Designing a nanobody against an OmpR family response regulator

The target is an OmpR family response regulator from Burkholderiales, part of a two-component system, and the sequence may represent only one domain. The binder is a nanobody, numbered sequentially along its chain rather than by an antibody convention.

Target sequence: MPLTTAEFHLLRALLENANRVLSRNQLMDLTRREGDFVFDRSIDTQISRLRKKLEFDPRRPQMLKTVRGDGYLLTARTVAGTA

Starting nanobody: QVQLVESGGGPVEAGGSLRLSCAASGRTFSIVVVAWFRQAPGKEREFLSVLRWIDGSASIADSVKGRFTMSRDPAKITVYLQMNGLKPEDTAVYYCAALAYSFSSSYGSYRPYSDWGQGTQVTVSS

The site includes the target's N-terminal residues Met1 to Leu3, a helical face bearing Phe8, Leu11 and Leu15, and a patch formed by Leu54, Glu55, Phe56, Gln62 and Met63. The nanobody meets it with all three complementarity-determining regions (CDRs) and part of its framework.

None of these binders has been made or assayed, and every structure and binding effect is computed. Each step alters the reference, meaning the best design so far, and is compared with it.

The first step puts serine in place of Val50, in the nanobody's CDR2. The predicted effect on affinity is strongly detrimental. Valine rests against the target's Leu3, Phe8 and Leu11, whereas the serine variant has no reliable binding geometry. A small polar side chain probably covers this hydrophobic cluster poorly.

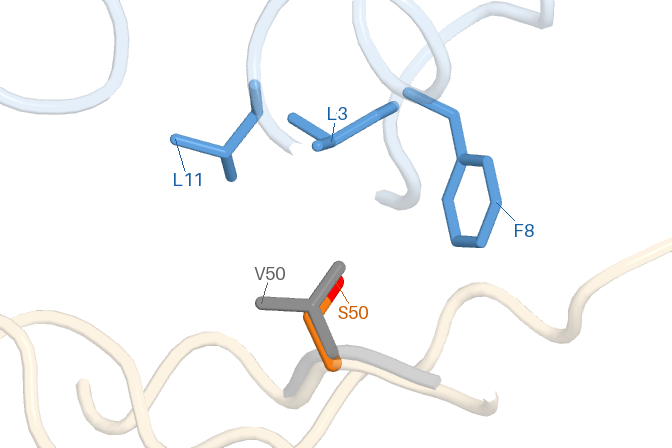
Serine in place of Val50, overlaid on the earlier pose near target Leu3, Phe8 and Leu11, with the old side chain gray, the new one orange and the target's residues blue. Dashes in these pictures mark polar contacts in a single prediction; the text follows the consensus of the predictions, so the two can differ.

When isoleucine in place of Leu99 and arginine in place of Tyr101 are introduced into CDR3, predicted binding declines. Leu99 lies against the target's Leu15 and Leu74. Tyr101 hydrogen bonds to target Glu55 and the Phe56 backbone, and its ring meets Phe56, Gln62 and Met63. The variant cannot be placed with confidence, and either change could be responsible.

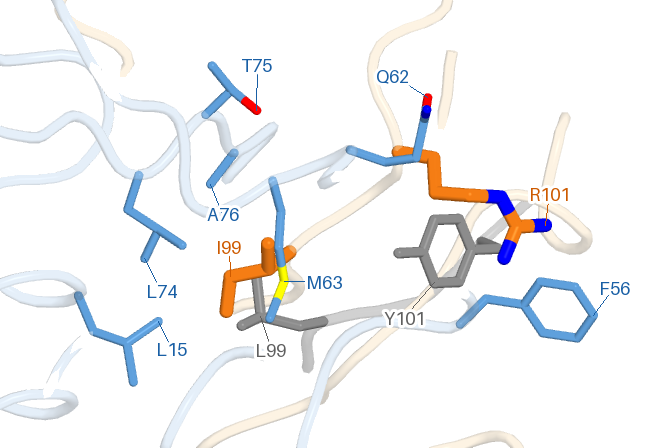
Isoleucine in place of Leu99 and arginine in place of Tyr101, with target Leu15, Phe56, Gln62, Met63 and Leu74.

With serine in place of Arg52 in CDR2, predicted binding falls. The arginine only grazes the target's Met1 and Lys53, yet without it no dependable arrangement emerges. Such sparse contacts do not explain the loss.

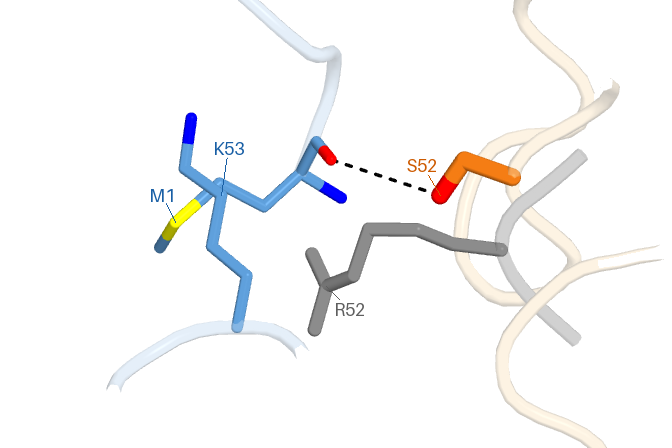
Serine in place of Arg52, beside target Met1 and Lys53.

The complex bearing histidine in place of Tyr101 is predicted to be much looser than that of the reference. Its geometry is uncertain. Histidine keeps an aromatic ring but is shorter and more polar, so in this design it may be unable to reproduce tyrosine's hydrogen bonds and packing around target Glu55 and Phe56.

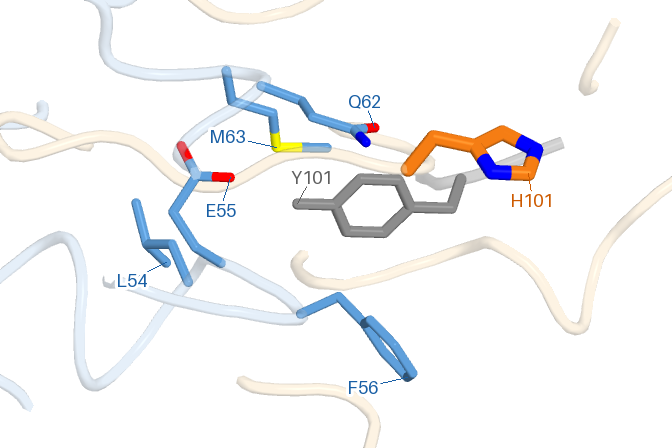
Histidine in place of Tyr101, overlaid on the earlier pose near target Glu55, Phe56, Gln62 and Met63.

The next step combines leucine in place of Val50 with glutamine in place of Tyr101. The expected effect on affinity is detrimental, and again no trustworthy pose results. Leucine might crowd the target's Phe8 and Leu11, or glutamine might offer too little surface to Phe56. The pairing leaves the cause open.

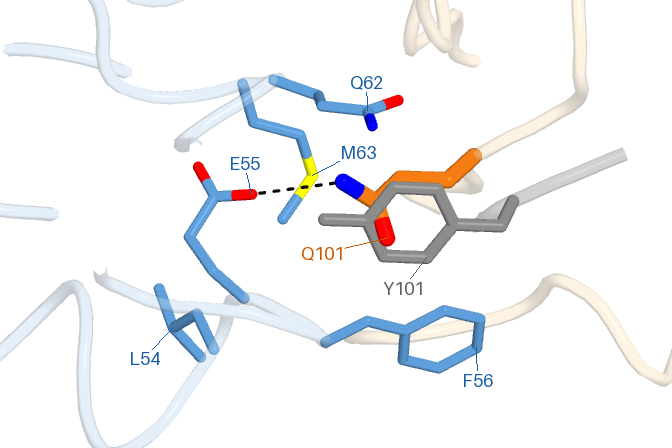
Glutamine in place of Tyr101, with target Glu55, Phe56, Gln62 and Met63.

When asparagine in place of Ala100 is introduced into CDR3, predicted binding declines steeply. Alanine merely brushes the target's Met63, and the variant finds no convincing placement. A larger polar group may disturb the loop between the contacting residues Leu99 and Tyr101, though the contacts alone do not show this.

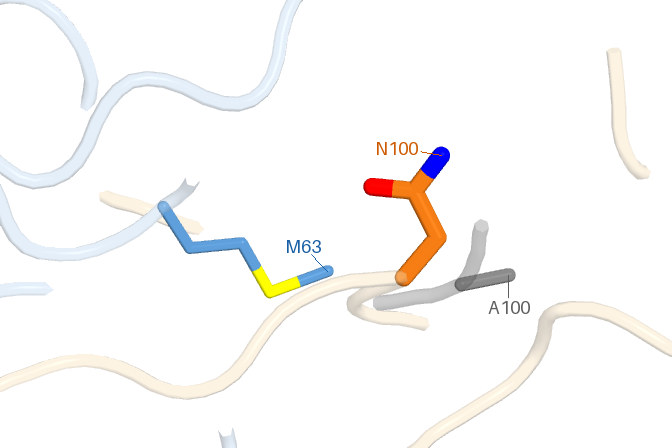
Asparagine in place of Ala100, overlaid on the earlier pose beside target Met63.

With aspartate in place of Ser104 and glutamate in place of Arg111, both in CDR3, predicted binding rises. Ser104 has no lasting contact, but aspartate forms a salt bridge with the target's Arg77. Position 111 trades a faint contact with target Gln62 for one with Arg77. The nanobody's Pro112 gains a backbone-to-backbone hydrogen bond with Arg77, its Arg52 bonds to the Met1 backbone, and its Asp115 reaches Val79. A more negative loop plausibly suits the positive Arg77, although neither change can be credited alone. Both pass into the new reference.

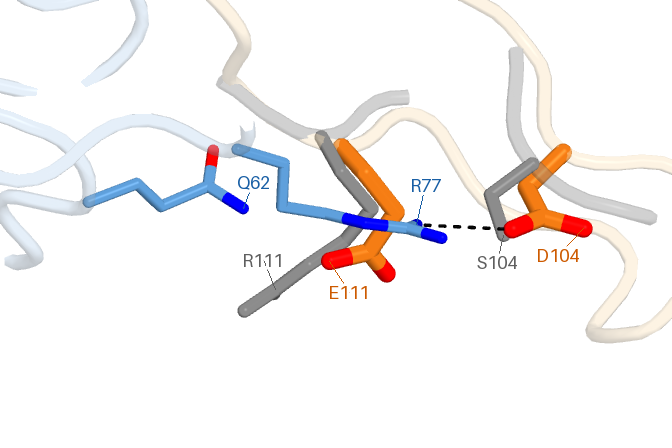
Aspartate in place of Ser104 and glutamate in place of Arg111, with target Gln62 and Arg77.

The complex bearing leucine in place of Ser114, also in CDR3, is predicted to be much tighter. Leucine keeps serine's backbone hydrogen bond with target Arg77 and adds packing against Leu15. Meanwhile the nanobody's Leu99 leaves Leu15, its Asp115 leaves Val79, and its framework Phe47 meets Glu16. The gain probably comes from burying nonpolar surface at a position already held by its backbone. This design becomes the reference.

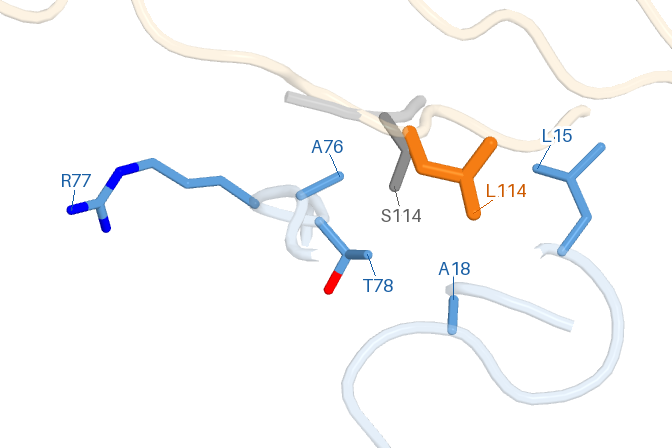
Leucine in place of Ser114, with target Leu15, Ala18, Ala76 and Arg77.

Asparagine in place of Arg52 is next paired with serine in place of Asp55, both in CDR2. The computed effect on affinity is detrimental. Arg52 by now hydrogen bonds to the backbones of target Met1 and Lys53 and lies along Leu3 and Lys53, while asparagine scarcely reaches Lys53. Serine preserves aspartate's bond to the Met1 backbone, so the shortening at 52 is the likelier cause.

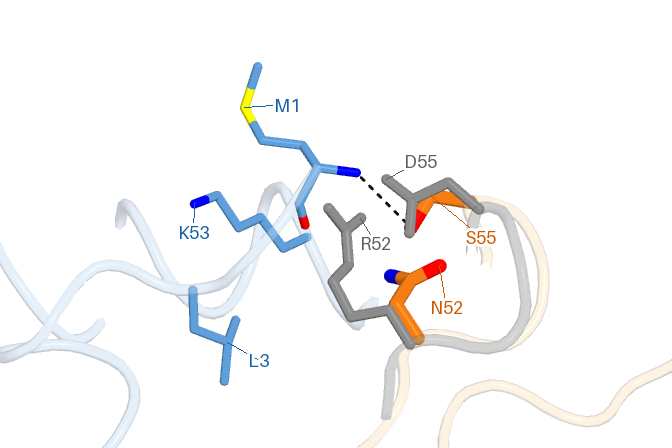
Asparagine in place of Arg52 and serine in place of Asp55, with target Met1, Leu3 and Lys53.

When lysine in place of Leu114 is introduced, predicted binding declines sharply. The nanobody shifts on the target, and position 114 loses both its packing on Leu15 and its backbone bond with Arg77. A positive charge appears ill suited to a nonpolar surface near an arginine.

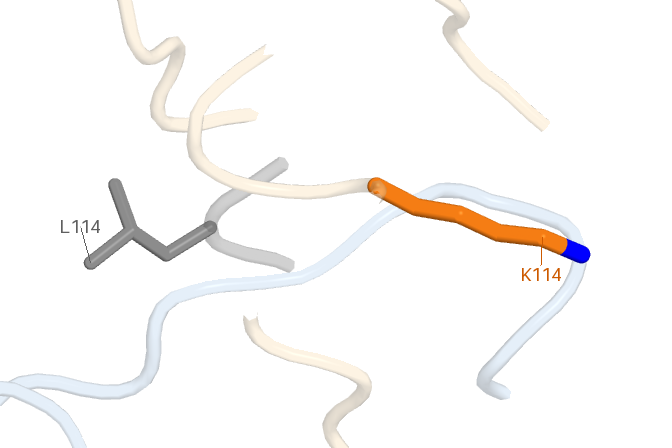
Lysine in place of Leu114, with the earlier binder overlaid on the new pose.

With glycine in place of Asp104 and alanine in place of Pro112, predicted binding falls a long way. Asp104 supplies the salt bridge to target Arg77, while Pro112 bonds to that residue's backbone and nestles against Gln62, Met63 and Ala76. No reliable pose remains. Both changes remove contact surface and could make CDR3 more flexible, but their shares cannot be separated.

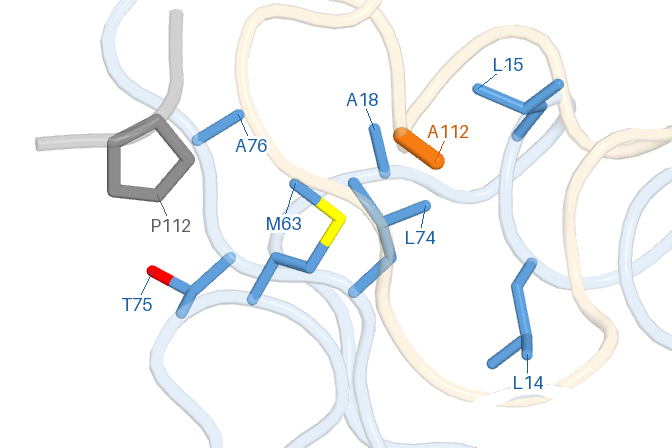
Alanine in place of Pro112, overlaid on the earlier pose near target Leu15, Met63, Leu74 and Ala76.

The complex bearing glutamate in place of Asp104 and histidine in place of Tyr110 is predicted to be about as tight as that of the reference. Glutamate fails to keep the salt bridge, and the nanobody's Tyr107 also loses its hydrogen bond and packing with target Arg77. Position 110 exchanges a backbone hydrogen bond to Gln62 for packing on Phe56. Either the new contact compensates or the salt bridge matters less than it appears to. The reference is retained.

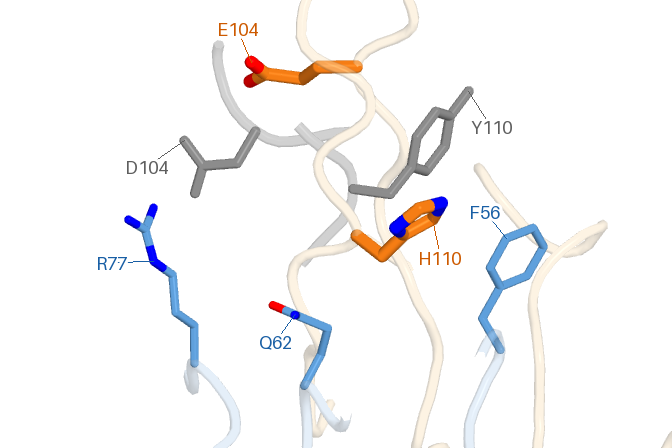
Glutamate in place of Asp104 and histidine in place of Tyr110, with target Phe56, Gln62 and Arg77.

Asparagine in place of Val32, in CDR1, is then combined with phenylalanine in place of Tyr110. The modelled effect on affinity is detrimental. Asparagine keeps valine's packing on target Leu54 and adds a hydrogen bond to its backbone, while phenylalanine preserves the backbone bond to Gln62. These contacts do not account for the decline, though burying a polar amide may cost more than its bond repays.

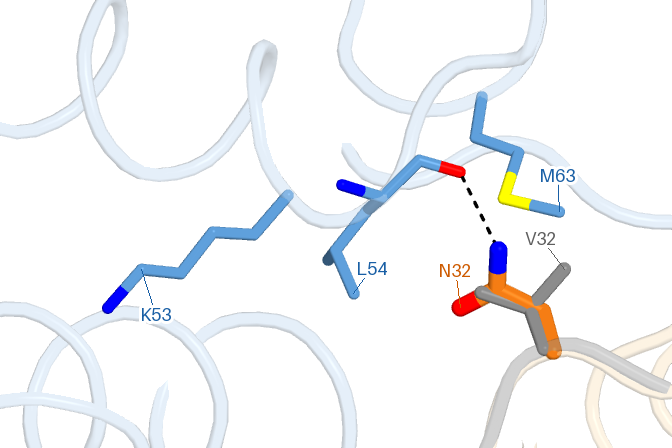
Asparagine in place of Val32, with target Lys53, Leu54 and Met63.

When valine in place of Tyr101 and aspartate in place of Tyr113 are introduced, predicted binding holds steady. Valine gives up tyrosine's hydrogen bonds and only skims target Gln62 and Met63. Aspartate keeps the packing on Arg77 and adds a salt bridge, and the nanobody's Val32 gains contact with Met63. These gains may offset the loss, or Tyr101 may matter less now that CDR3 has other anchors. Neither change is kept.

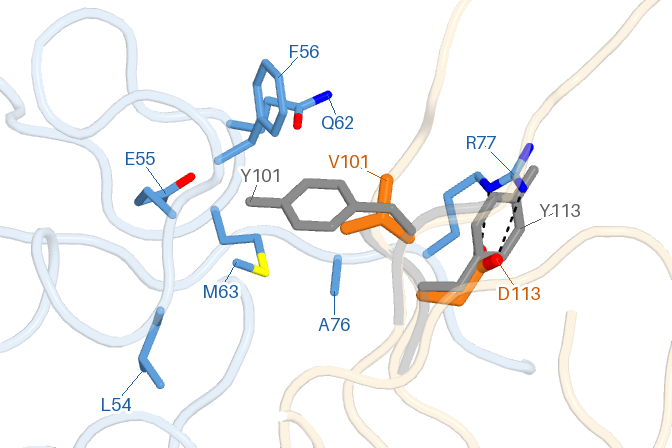
Valine in place of Tyr101 and aspartate in place of Tyr113, with target Glu55, Phe56, Met63 and Arg77.

With alanine alone in place of Tyr113, predicted binding stays level. Packing on target Arg77 dwindles to light contact with Ala76 and Arg77, and the nanobody's Tyr107 loses its hydrogen bond to Arg77. The ring at 113 therefore seems to contribute little. The reference stands.

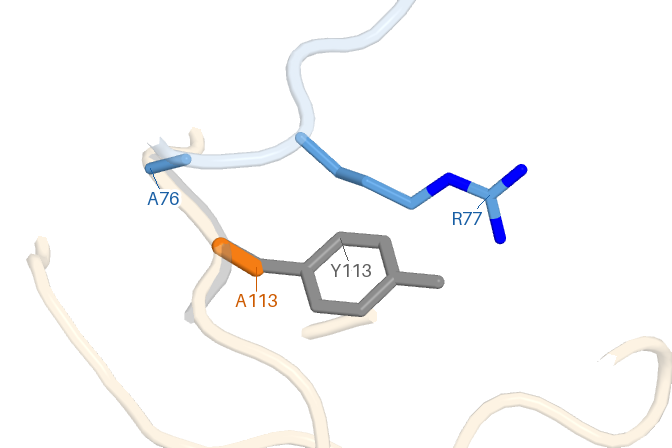
Alanine in place of Tyr113, beside target Ala76 and Arg77.

The complex bearing leucine in place of Arg52 is predicted to be no different in strength from that of the reference, which is kept. Leucine cannot make arginine's hydrogen bonds, but it still packs against target Leu3 and Lys53 and removes a positive charge from beside that lysine. Enough nonpolar reach may thus be the main requirement here.

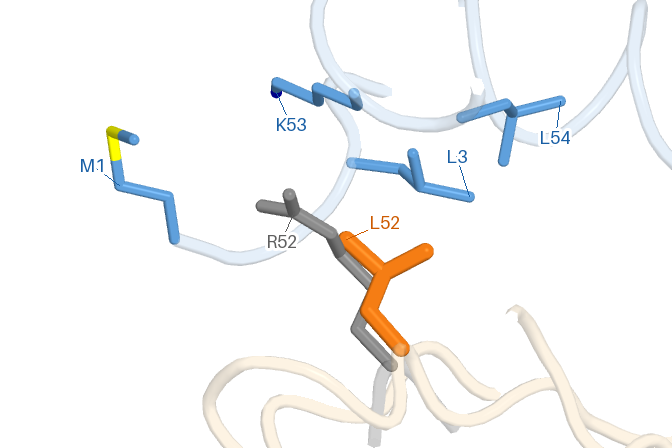
Leucine in place of Arg52, with target Met1, Leu3, Lys53 and Leu54.

Methionine in place of Arg52 is next joined by phenylalanine in place of Tyr107, in CDR3. No effect on affinity is expected. Methionine, like leucine, maintains the packing on target Leu3 and Lys53. Phenylalanine stays against Arg77 without tyrosine's hydrogen bond. At both positions packing seems sufficient, but neither change is carried forward.

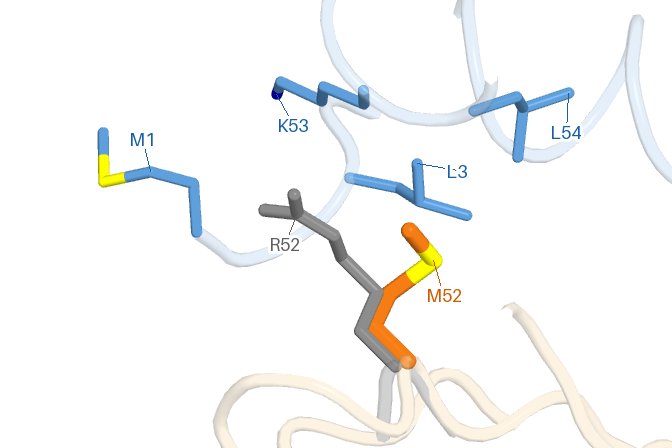
Methionine in place of Arg52, with target Met1, Leu3, Lys53 and Leu54.

When aspartate in place of Arg52 and valine in place of Ser59 are introduced into CDR2, predicted binding declines markedly. Although its charge complements target Lys53, aspartate makes only glancing contact with Met1 and Pro2. The nanobody's Asp55 loses its bond to the Met1 backbone, and its Ser57 leaves Pro2. Valine packs on Phe8 as serine does. The result fits a need for reach at 52, though valine may share the responsibility.

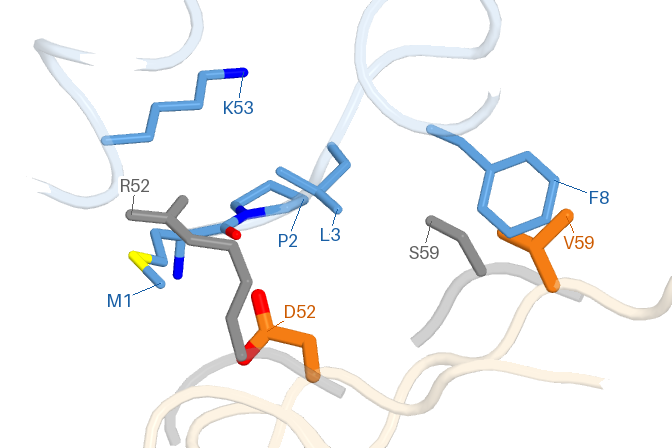
Aspartate in place of Arg52 and valine in place of Ser59, with target Met1, Pro2, Leu3, Phe8 and Lys53.

With glycine in place of Ser59 and asparagine in place of Tyr110, predicted binding is essentially unchanged. Glycine makes little contact with target Phe8, and asparagine loses the backbone bond to Gln62. The nanobody's Val50 gains packing on Leu15 and its Phe103 on Phe56, which may compensate. The reference remains in place.

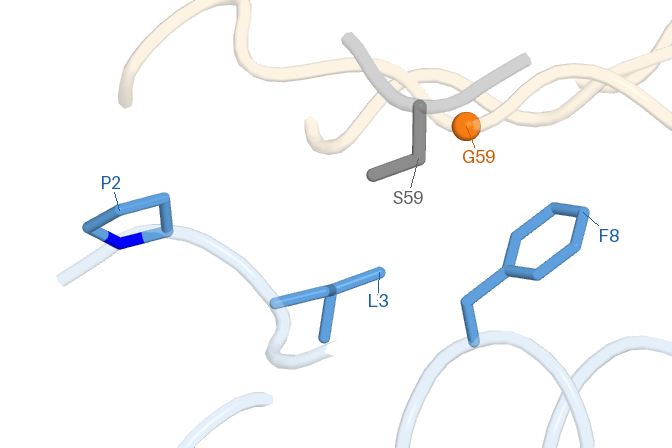
Glycine in place of Ser59, with target Pro2, Leu3 and Phe8.

The best design overall carries aspartate in place of Ser104, glutamate in place of Arg111 and leucine in place of Ser114. It is predicted to bind far better than the starting nanobody, and its interface is modelled with confidence.

Final nanobody: QVQLVESGGGPVEAGGSLRLSCAASGRTFSIVVVAWFRQAPGKEREFLSVLRWIDGSASIADSVKGRFTMSRDPAKITVYLQMNGLKPEDTAVYYCAALAYSFDSSYGSYEPYLDWGQGTQVTVSS

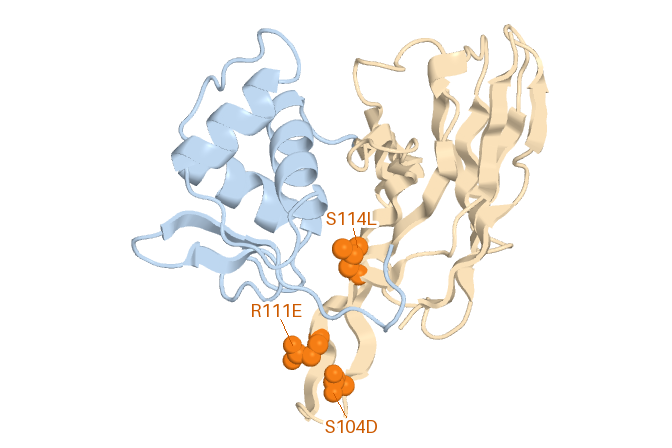
The whole final complex, with the target pale blue, the nanobody pale orange and the side chains that differ from the start as orange spheres.

The predictions favor a binder that covers the target's nonpolar helical face and holds the loop around Arg77. Leucine at binder position 114 has the clearest support, packing on Leu15 while its backbone and that of Pro112 bond to Arg77. Valine at 50 covers Phe8 and Leu11, alongside Phe47. Acidic residues at 104 and 111 are favored as a pair, although the salt bridge from 104 may be dispensable. Position 52 needs enough length and nonpolar surface to reach Leu3 and Lys53, which arginine, leucine and methionine all supply. Tyrosine is the safest choice at 101, facing Glu55 and Phe56, with valine tolerated in a later design that also carries aspartate at 113. Positions 110 and 113 appear more permissive.

The predictions argue against serine at 50, short polar residues at 52, asparagine at 100, histidine at 101, lysine at 114, and removing Asp104 and Pro112 together. On this target, they favor preserving close nonpolar packing over adding a hydrogen bond or an opposite charge for its own sake.